Q: The target is a ricin B lectin domain-containing protein from Agaricomycetes, with this sequence: MVNSGSTYIFVNEKAGTVADLSGGDNKSIIGYENHNGDNQKWHAEQQGENFTFKNVATGQYLGIEGEPGENTPVVVVDHPFEWHVTQDDESWRLWVPGTKYNMDLSDHGNPTPGTPVTLWGKWAAGRNQCWRLQDGECIPPQMTDDGLTV

The starting design is a 92-residue minibinder: MKLEPLKAKIIIVKDKNGKDREVLMGEFIDLLDPGNPPVNAAFAIEMKDGERKLRELDVEEVEDIDLFHQKAREIVKDPNSKFDDPELRNQL

The two are predicted to dock like this:
């Protein structure tokens, strides 16, 4: 279950790399080795039936620019962008709502760091389109002065 | 997963060893999630104990992945693409 208010790391089921906001261009989402960086962490908030995902490092949102299509890059944008999230076995698919396009680690899930994350039409056996949403905090958060976790 | 074929047919593709494989390929409805758009899928048709069996096909098994995807798009766009094999359909 994807929980509103939780922070996640998106681990590609096929490649084992994670969805990473590239430090090279500060825009593109790529597959990269997990190094527990804030640029690899996504804060989920529910918006009706959909979710937004805000990058912990920059406060920008997971999204796209322009029209959704095959090979459209997944990037960060400065406004909330809604994703429809569905479960596929133990993993999750993230869809642009009302379209056939879901989040895809390109080149059939190439594990090479820097592989672009794009949109693609769903394939039933497409494990490179399936993401495990793992807890982005491995150690309990420290309490703030007001008693709330940040 | 329970799939209902929309635009699907059996074709021959070559695997990475150059061997011809029968593949059921096309566009399906996921009956467990009927509100979602149709899904693309491909299944190898294999003989096991004298019976034809469907097995999900990994795209990395095929010799030419670009051609594989091109054929999938052609099947979906062709209004005459049909799949009419009750034995195999019951396995989806």
């Amino acid at each position: 279950m994807v929980n509103s208010g939780s922070t996640y790391i998106f681990v590609n089921e096929k490649a084992g790399t994670v969805a990473d906001l590239s430090g090279g261009d500060n825009k593109s989402i790529i597959g990269y080795e997990n190094h527990n960086g804030d640029n690899q962490k996504w804060h989920a908030e529910q918006q009706g039936e959909n979710f937004t995902f805000k990058n912990v490092a920059t406060g920008q949102y997971l999204g796209i620019e322009g029209e959704p299509g095959e090979n459209t890059p997944v990037v960060v944008v400065d406004h909330p962008f809604e994703w429809h999230v569905t479960q596929d076995d133990e993993s999750w698919r993230l869809w642009v709502p009302g379209t056939k396009y879901n989040m895809d680690l390109s080149d059939h899930g190439n594990p090479t760091p820097g592989t672009p994350v794009t949109l693609w039409g769903k394939w039933a056996a497409g494990r490179n389109q399936c993401w495990r949403l793992q807890d982005g905090e491995c150690i309990p958060p420290q309490m703030t002065d007001d008693g709330l976790t940040v | 997963m329970k799939l209902e074929p929309l635009k699907a047919k059996i074709i021959i593709v070559k695997d990475k060893n150059g061997k011809d494989r029968e593949v059921l390929m096309g566009e399906f409805i996921d009956l467990l999630d009927p509100g979602n758009p149709p899904v693309n899928a491909a299944f190898a048709i294999e003989m096991k104990d004298g019976e034809r069996k469907l097995r999900e096909l990994d795209v990395e098994e095929v010799e030419d992945i670009d051609l594989f995807h091109q054929k999938a798009r052609e099947i979906v766009k062709d209004p005459n693409s049909k799949f009419d094999d009750p034995e195999l359909r019951n396995q989806l």

Where do the two meet?

A: Mainly along the target loop carrying Lys122, Trp123 and Ala124. The binder's third strand lies against it through Val39 and Asn40, while Phe68, His69 and Ala72 of its first helix gather around Trp123. Nearby, binder Met1, Pro37 and Ile65 touch target Ala124, Lys100 and His108 respectively, and binder Glu60 pairs with target Lys14. All structures and outcomes here are computed predictions, not laboratory measurements.

Q: The first step is Phe68→Ile, in the binder's first helix. What happens?

A: It scores below the starting design. Phe68 rests against target Trp123, and with isoleucine the model cannot place the binder reliably. A smaller, branched side chain probably cannot replace the broad face that an aromatic ring offers tryptophan.

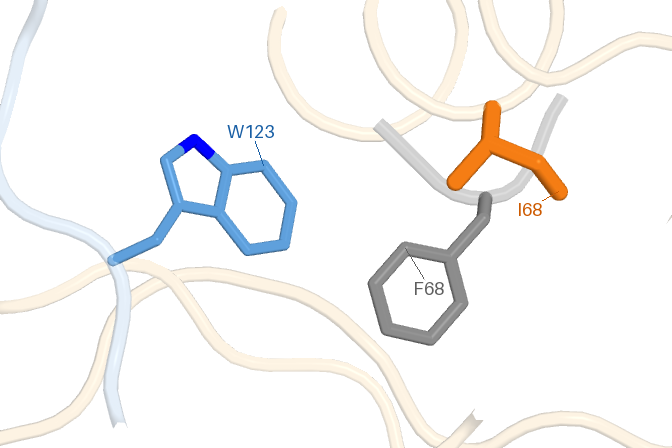
Phe68→Ile beside target Trp123, with the old side chain in gray, the new one in orange and the target in blue. In every panel, a dashed line is a polar contact in that particular model; only those that persist from model to model count as bonds in the text.

Q: What about Asp58→Pro, in a binder loop?

A: The predicted effect is neutral, so the start remains the working design. Aspartate only grazes target Lys14, and proline only grazes target Ala125. Neither seems to contribute much to the interface.

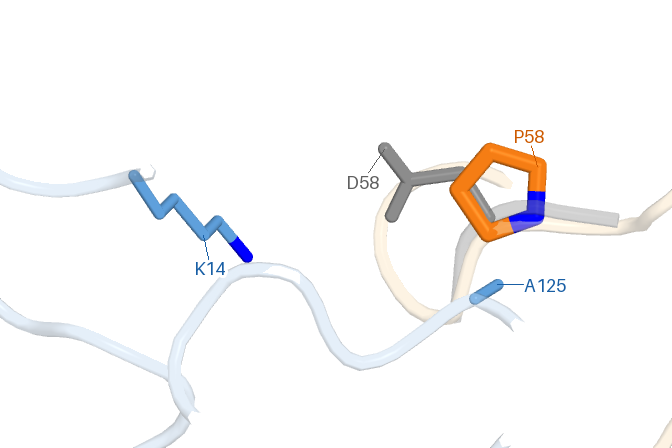
Asp58→Pro with target Lys14 and Ala125.

Q: And Asn40→Gly, in the third strand?

A: The calculation disfavors it. Asn40 makes backbone-to-backbone hydrogen bonds with target Lys122 and Ala124, while its side chain bonds to the Lys122 backbone and lies against Trp123. The glycine variant has no dependable modelled position. Glycine removes the side chain and may also loosen the strand.

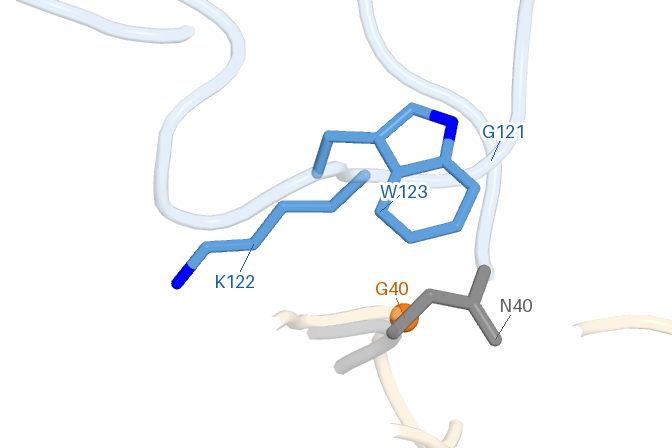
Asn40→Gly with target Gly121, Lys122 and Trp123.

Q: How does the loop mutation Glu60→Ile fare?

A: By the model, this variant is less likely to bind. Glu60 forms a salt bridge with target Lys14, which an uncharged side chain cannot do. That loss is a plausible cause, though the new complex is too uncertain to inspect.

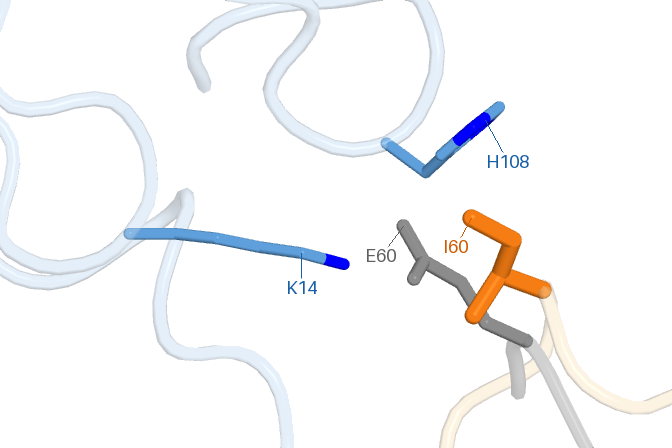
Glu60→Ile near target Lys14 and His108.

Q: Back in the third strand, what does Asn40→Asp do?

A: Its predicted effect is negative, and no clear binding arrangement emerges. Aspartate has nearly the shape of asparagine, but its side chain carries a charge and lacks the amide's hydrogen-bond donor. The bond to the backbone of target Lys122 may depend on that donor.

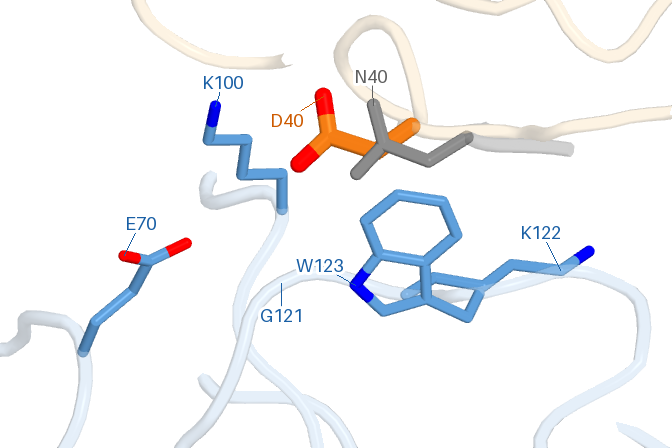
Asn40→Asp among target Glu70, Lys100, Gly121, Lys122 and Trp123.

Q: What comes of His69→Met, in the first helix?

A: It scores about level with the working design and is not kept. Methionine leans on target Trp123 just as histidine does, which suggests that this contact does not require a ring.

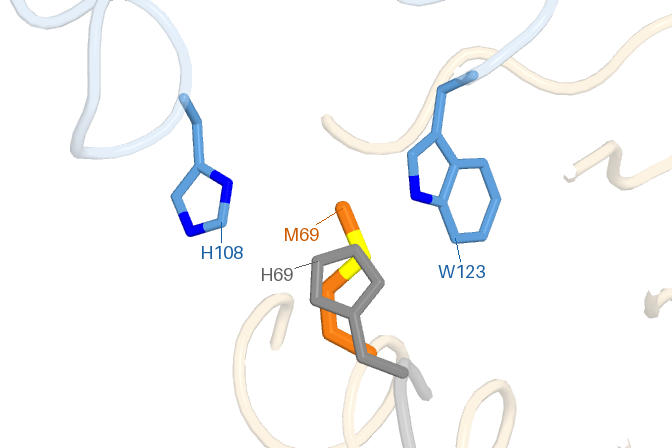
His69→Met with target His108 and Trp123.

Q: How about Asn40→Gln?

A: It scores below the working design, and the binder's placement becomes uncertain. Glutamine keeps the amide but holds it one carbon farther out, perhaps too far for the bond to target Lys122. Together with glycine and aspartate, this suggests that both the length and the chemistry of asparagine matter.

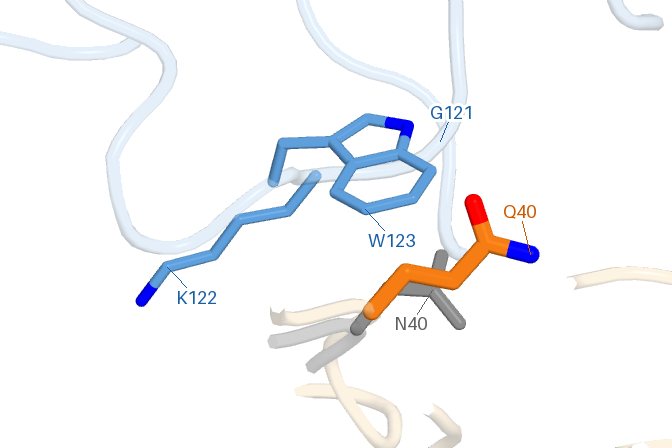
Asn40→Gln beside target Gly121, Lys122 and Trp123.

Q: What happens with Glu56→Leu, in the fourth strand?

A: The calculation strongly favors it, and it enters the working design. Glutamate hardly reaches target Ala124 and Ala125, whereas leucine settles against both. Their methyl groups offer a charge nothing to pair with, so covering them with a nonpolar side chain is the likely benefit.

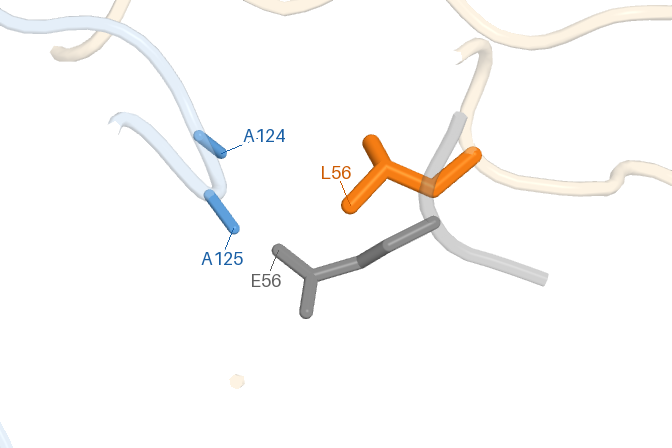
Glu56→Leu with target Ala124 and Ala125.

Q: And Val39→Tyr, in the third strand?

A: The predicted effect is strongly negative. Valine touches target Lys122, Trp123 and Ala124, but tyrosine loses Trp123. Other binder contacts go too: Met1 with Ala124, the Asn40 side-chain bond to the Lys122 backbone, and Glu60 with His108. The large ring probably pushes the binder out of its close fit.

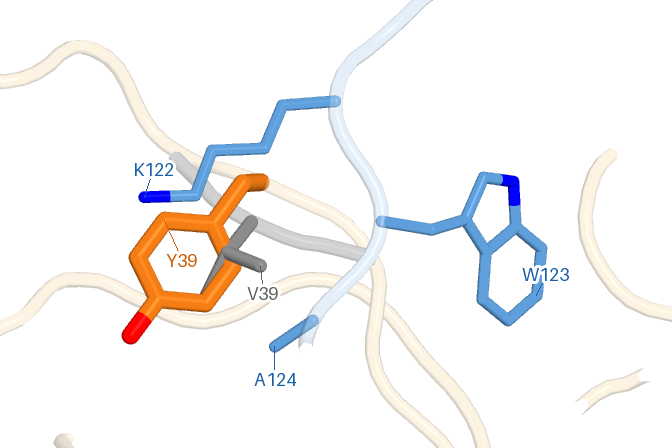
Val39→Tyr with target Lys122, Trp123 and Ala124.

Q: What does Leu56→Gly give?

A: A variant that scores far below the working design, so leucine stays. Glycine has no side chain to cover target Ala124 and Ala125, and the model finds no convincing complex. Both glutamate and glycine trail leucine here, pointing to the value of nonpolar bulk, although glycine may also destabilize the strand.

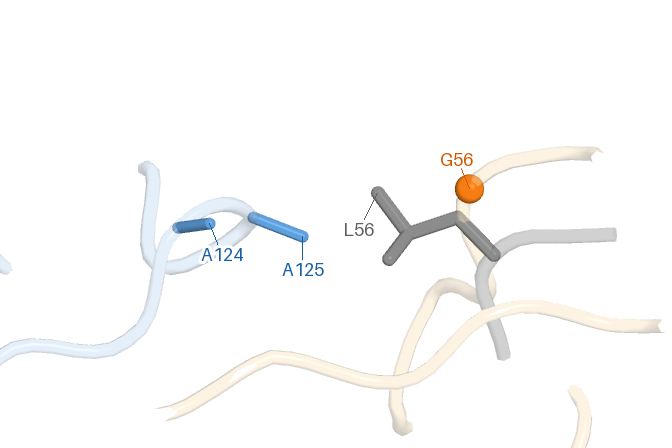
Leu56→Gly beside target Ala124 and Ala125.

Q: How does Asn36→Glu, in a binder loop, turn out?

A: The model makes it more likely to bind, and the mutation is carried forward. Asparagine only brushes target Thr86 and Lys122, while glutamate forms a salt bridge with Lys122. Its extra reach and negative charge appear well suited to that lysine.

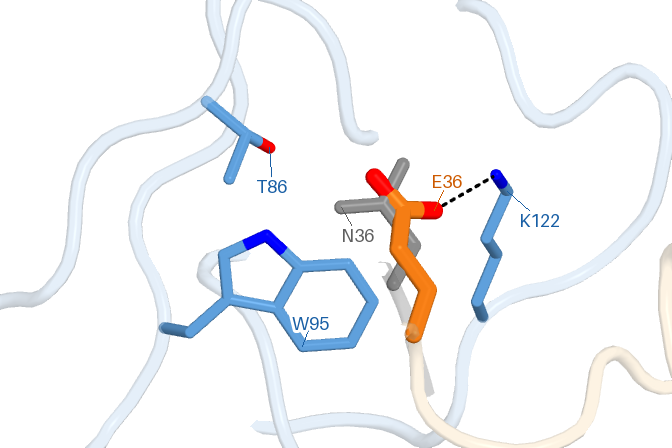
Asn36→Glu with target Thr86, Trp95 and Lys122.

Q: What about Val59→Ser, also in a loop?

A: It is disfavored by the calculation. Valine sits against target His108, and serine replaces that packing with a hydrogen bond to the same residue. A hydrogen bond has to compete with water, and here it seems to be worth less than the nonpolar contact.

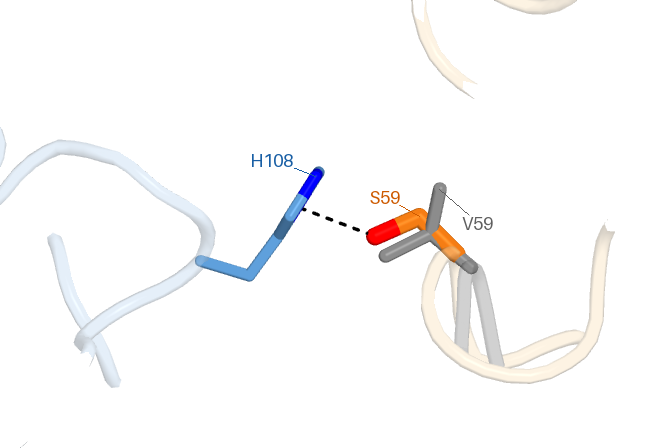
Val59→Ser beside target His108.

Q: And Ala41→Leu, in the third strand?

A: The variant is far less likely to bind, by the model. Alanine makes only glancing contact with target Trp123 and Ala124, and leucine leaves no trustworthy structure to examine. There may be no room for a larger side chain, either at the interface or within the binder.

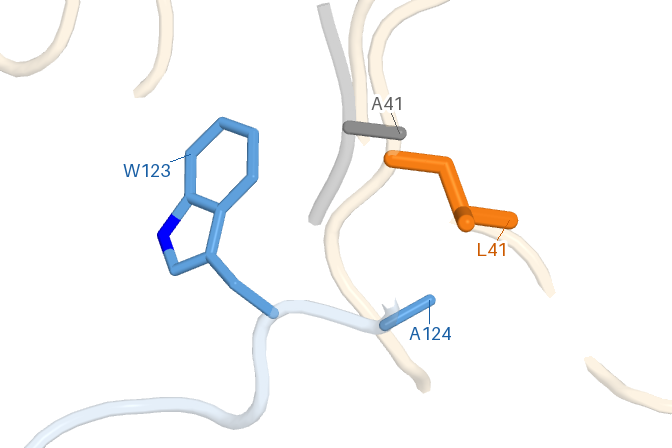
Ala41→Leu with target Trp123 and Ala124.

Q: What is the effect of the loop mutation Asp33→Lys?

A: The predicted effect is positive, and Lys33 joins the working design. Aspartate has no consistent contact with the target, whereas lysine forms a salt bridge with target Asp88. Binder Glu36 also gains contact with target Trp95, so the new charge pair may help seat the whole loop.

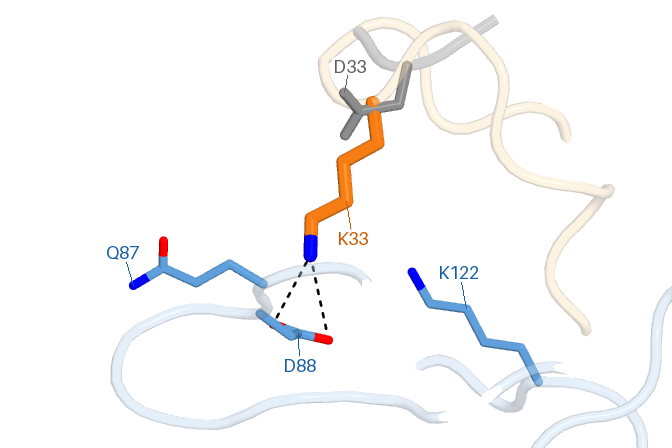
Asp33→Lys with target Gln87, Asp88 and Lys122.

Q: How does Asp30→Leu, in the second strand, compare?

A: It scores far below the working design. Both residues merely skim target Lys122, so the direct contacts do not explain the drop. Binder Glu36, however, loses a hydrogen bond to target Thr86 and its contact with Trp95. Asp30 may help hold the neighboring loop in place.

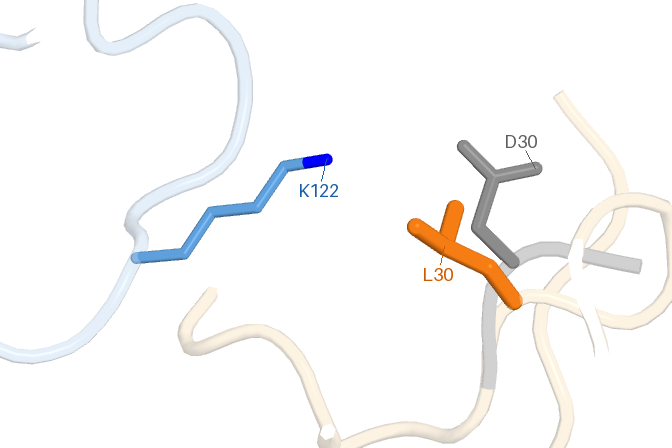
Asp30→Leu near target Lys122.

Q: And Phe68→Tyr, in the first helix?

A: The calculation has no real preference, and phenylalanine stays. Either ring lies against target Trp123, and the added hydroxyl brings no evident gain. Set beside the isoleucine result, this suggests that the aromatic ring is what counts.

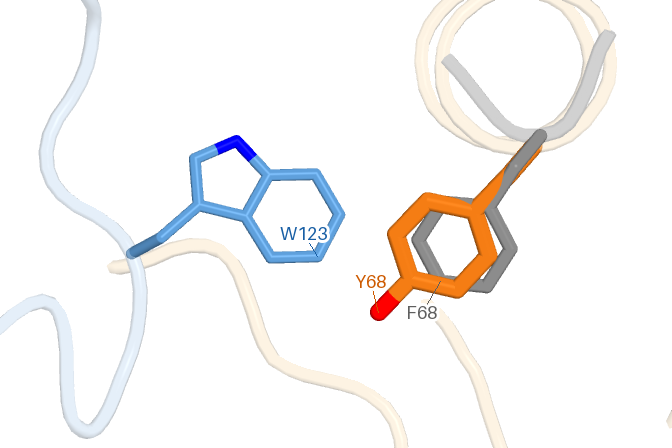
Phe68→Tyr beside target Trp123.

Q: Which design comes out best overall?

A: The one carrying Asp33→Lys/Asn36→Glu/Glu56→Leu. It scores far above the start, and its interface is predicted with confidence. Its sequence is: MKLEPLKAKIIIVKDKNGKDREVLMGEFIDLLKPGEPPVNAAFAIEMKDGERKLRLLDVEEVEDIDLFHQKAREIVKDPNSKFDDPELRNQL

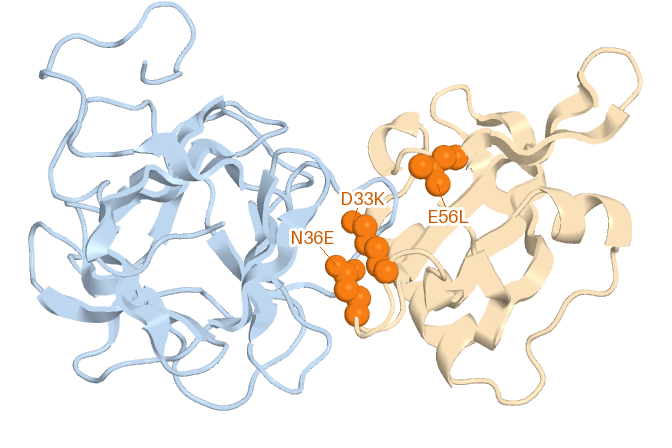
The whole final complex, with the target in pale blue, the binder in pale orange and the side chains that differ from the start as orange spheres.

Q: What does this target want from a binder?

A: The predictions favor a close fit to the target loop from Lys122 to Ala125. On the binder, that means a strand pairing with the loop's backbone, with asparagine at 40 and compact side chains at 39 and 41. Leucine at 56 covers the target's two alanines and gives the largest predicted gain. Target Trp123 is best met by an aromatic ring at binder position 68, while 69 accepts histidine or methionine.

Around this center, the model favors complementary charges: binder Lys33 with target Asp88, Glu36 with Lys122, and Glu60 with Lys14. Binder Arg73 also pairs with target Glu70 in the final complex, though no step tests it. Against target His108, valine is preferred to serine at 59.

The predictions argue against adding bulk at 39 or 41, putting glycine at 40 or 56, and making even conservative replacements of Asn40. They also disfavor swapping Asp30 or Glu60 for the nonpolar residues tried. As Asp30 and Ala41 show, a binder residue with little target contact is not necessarily free to change.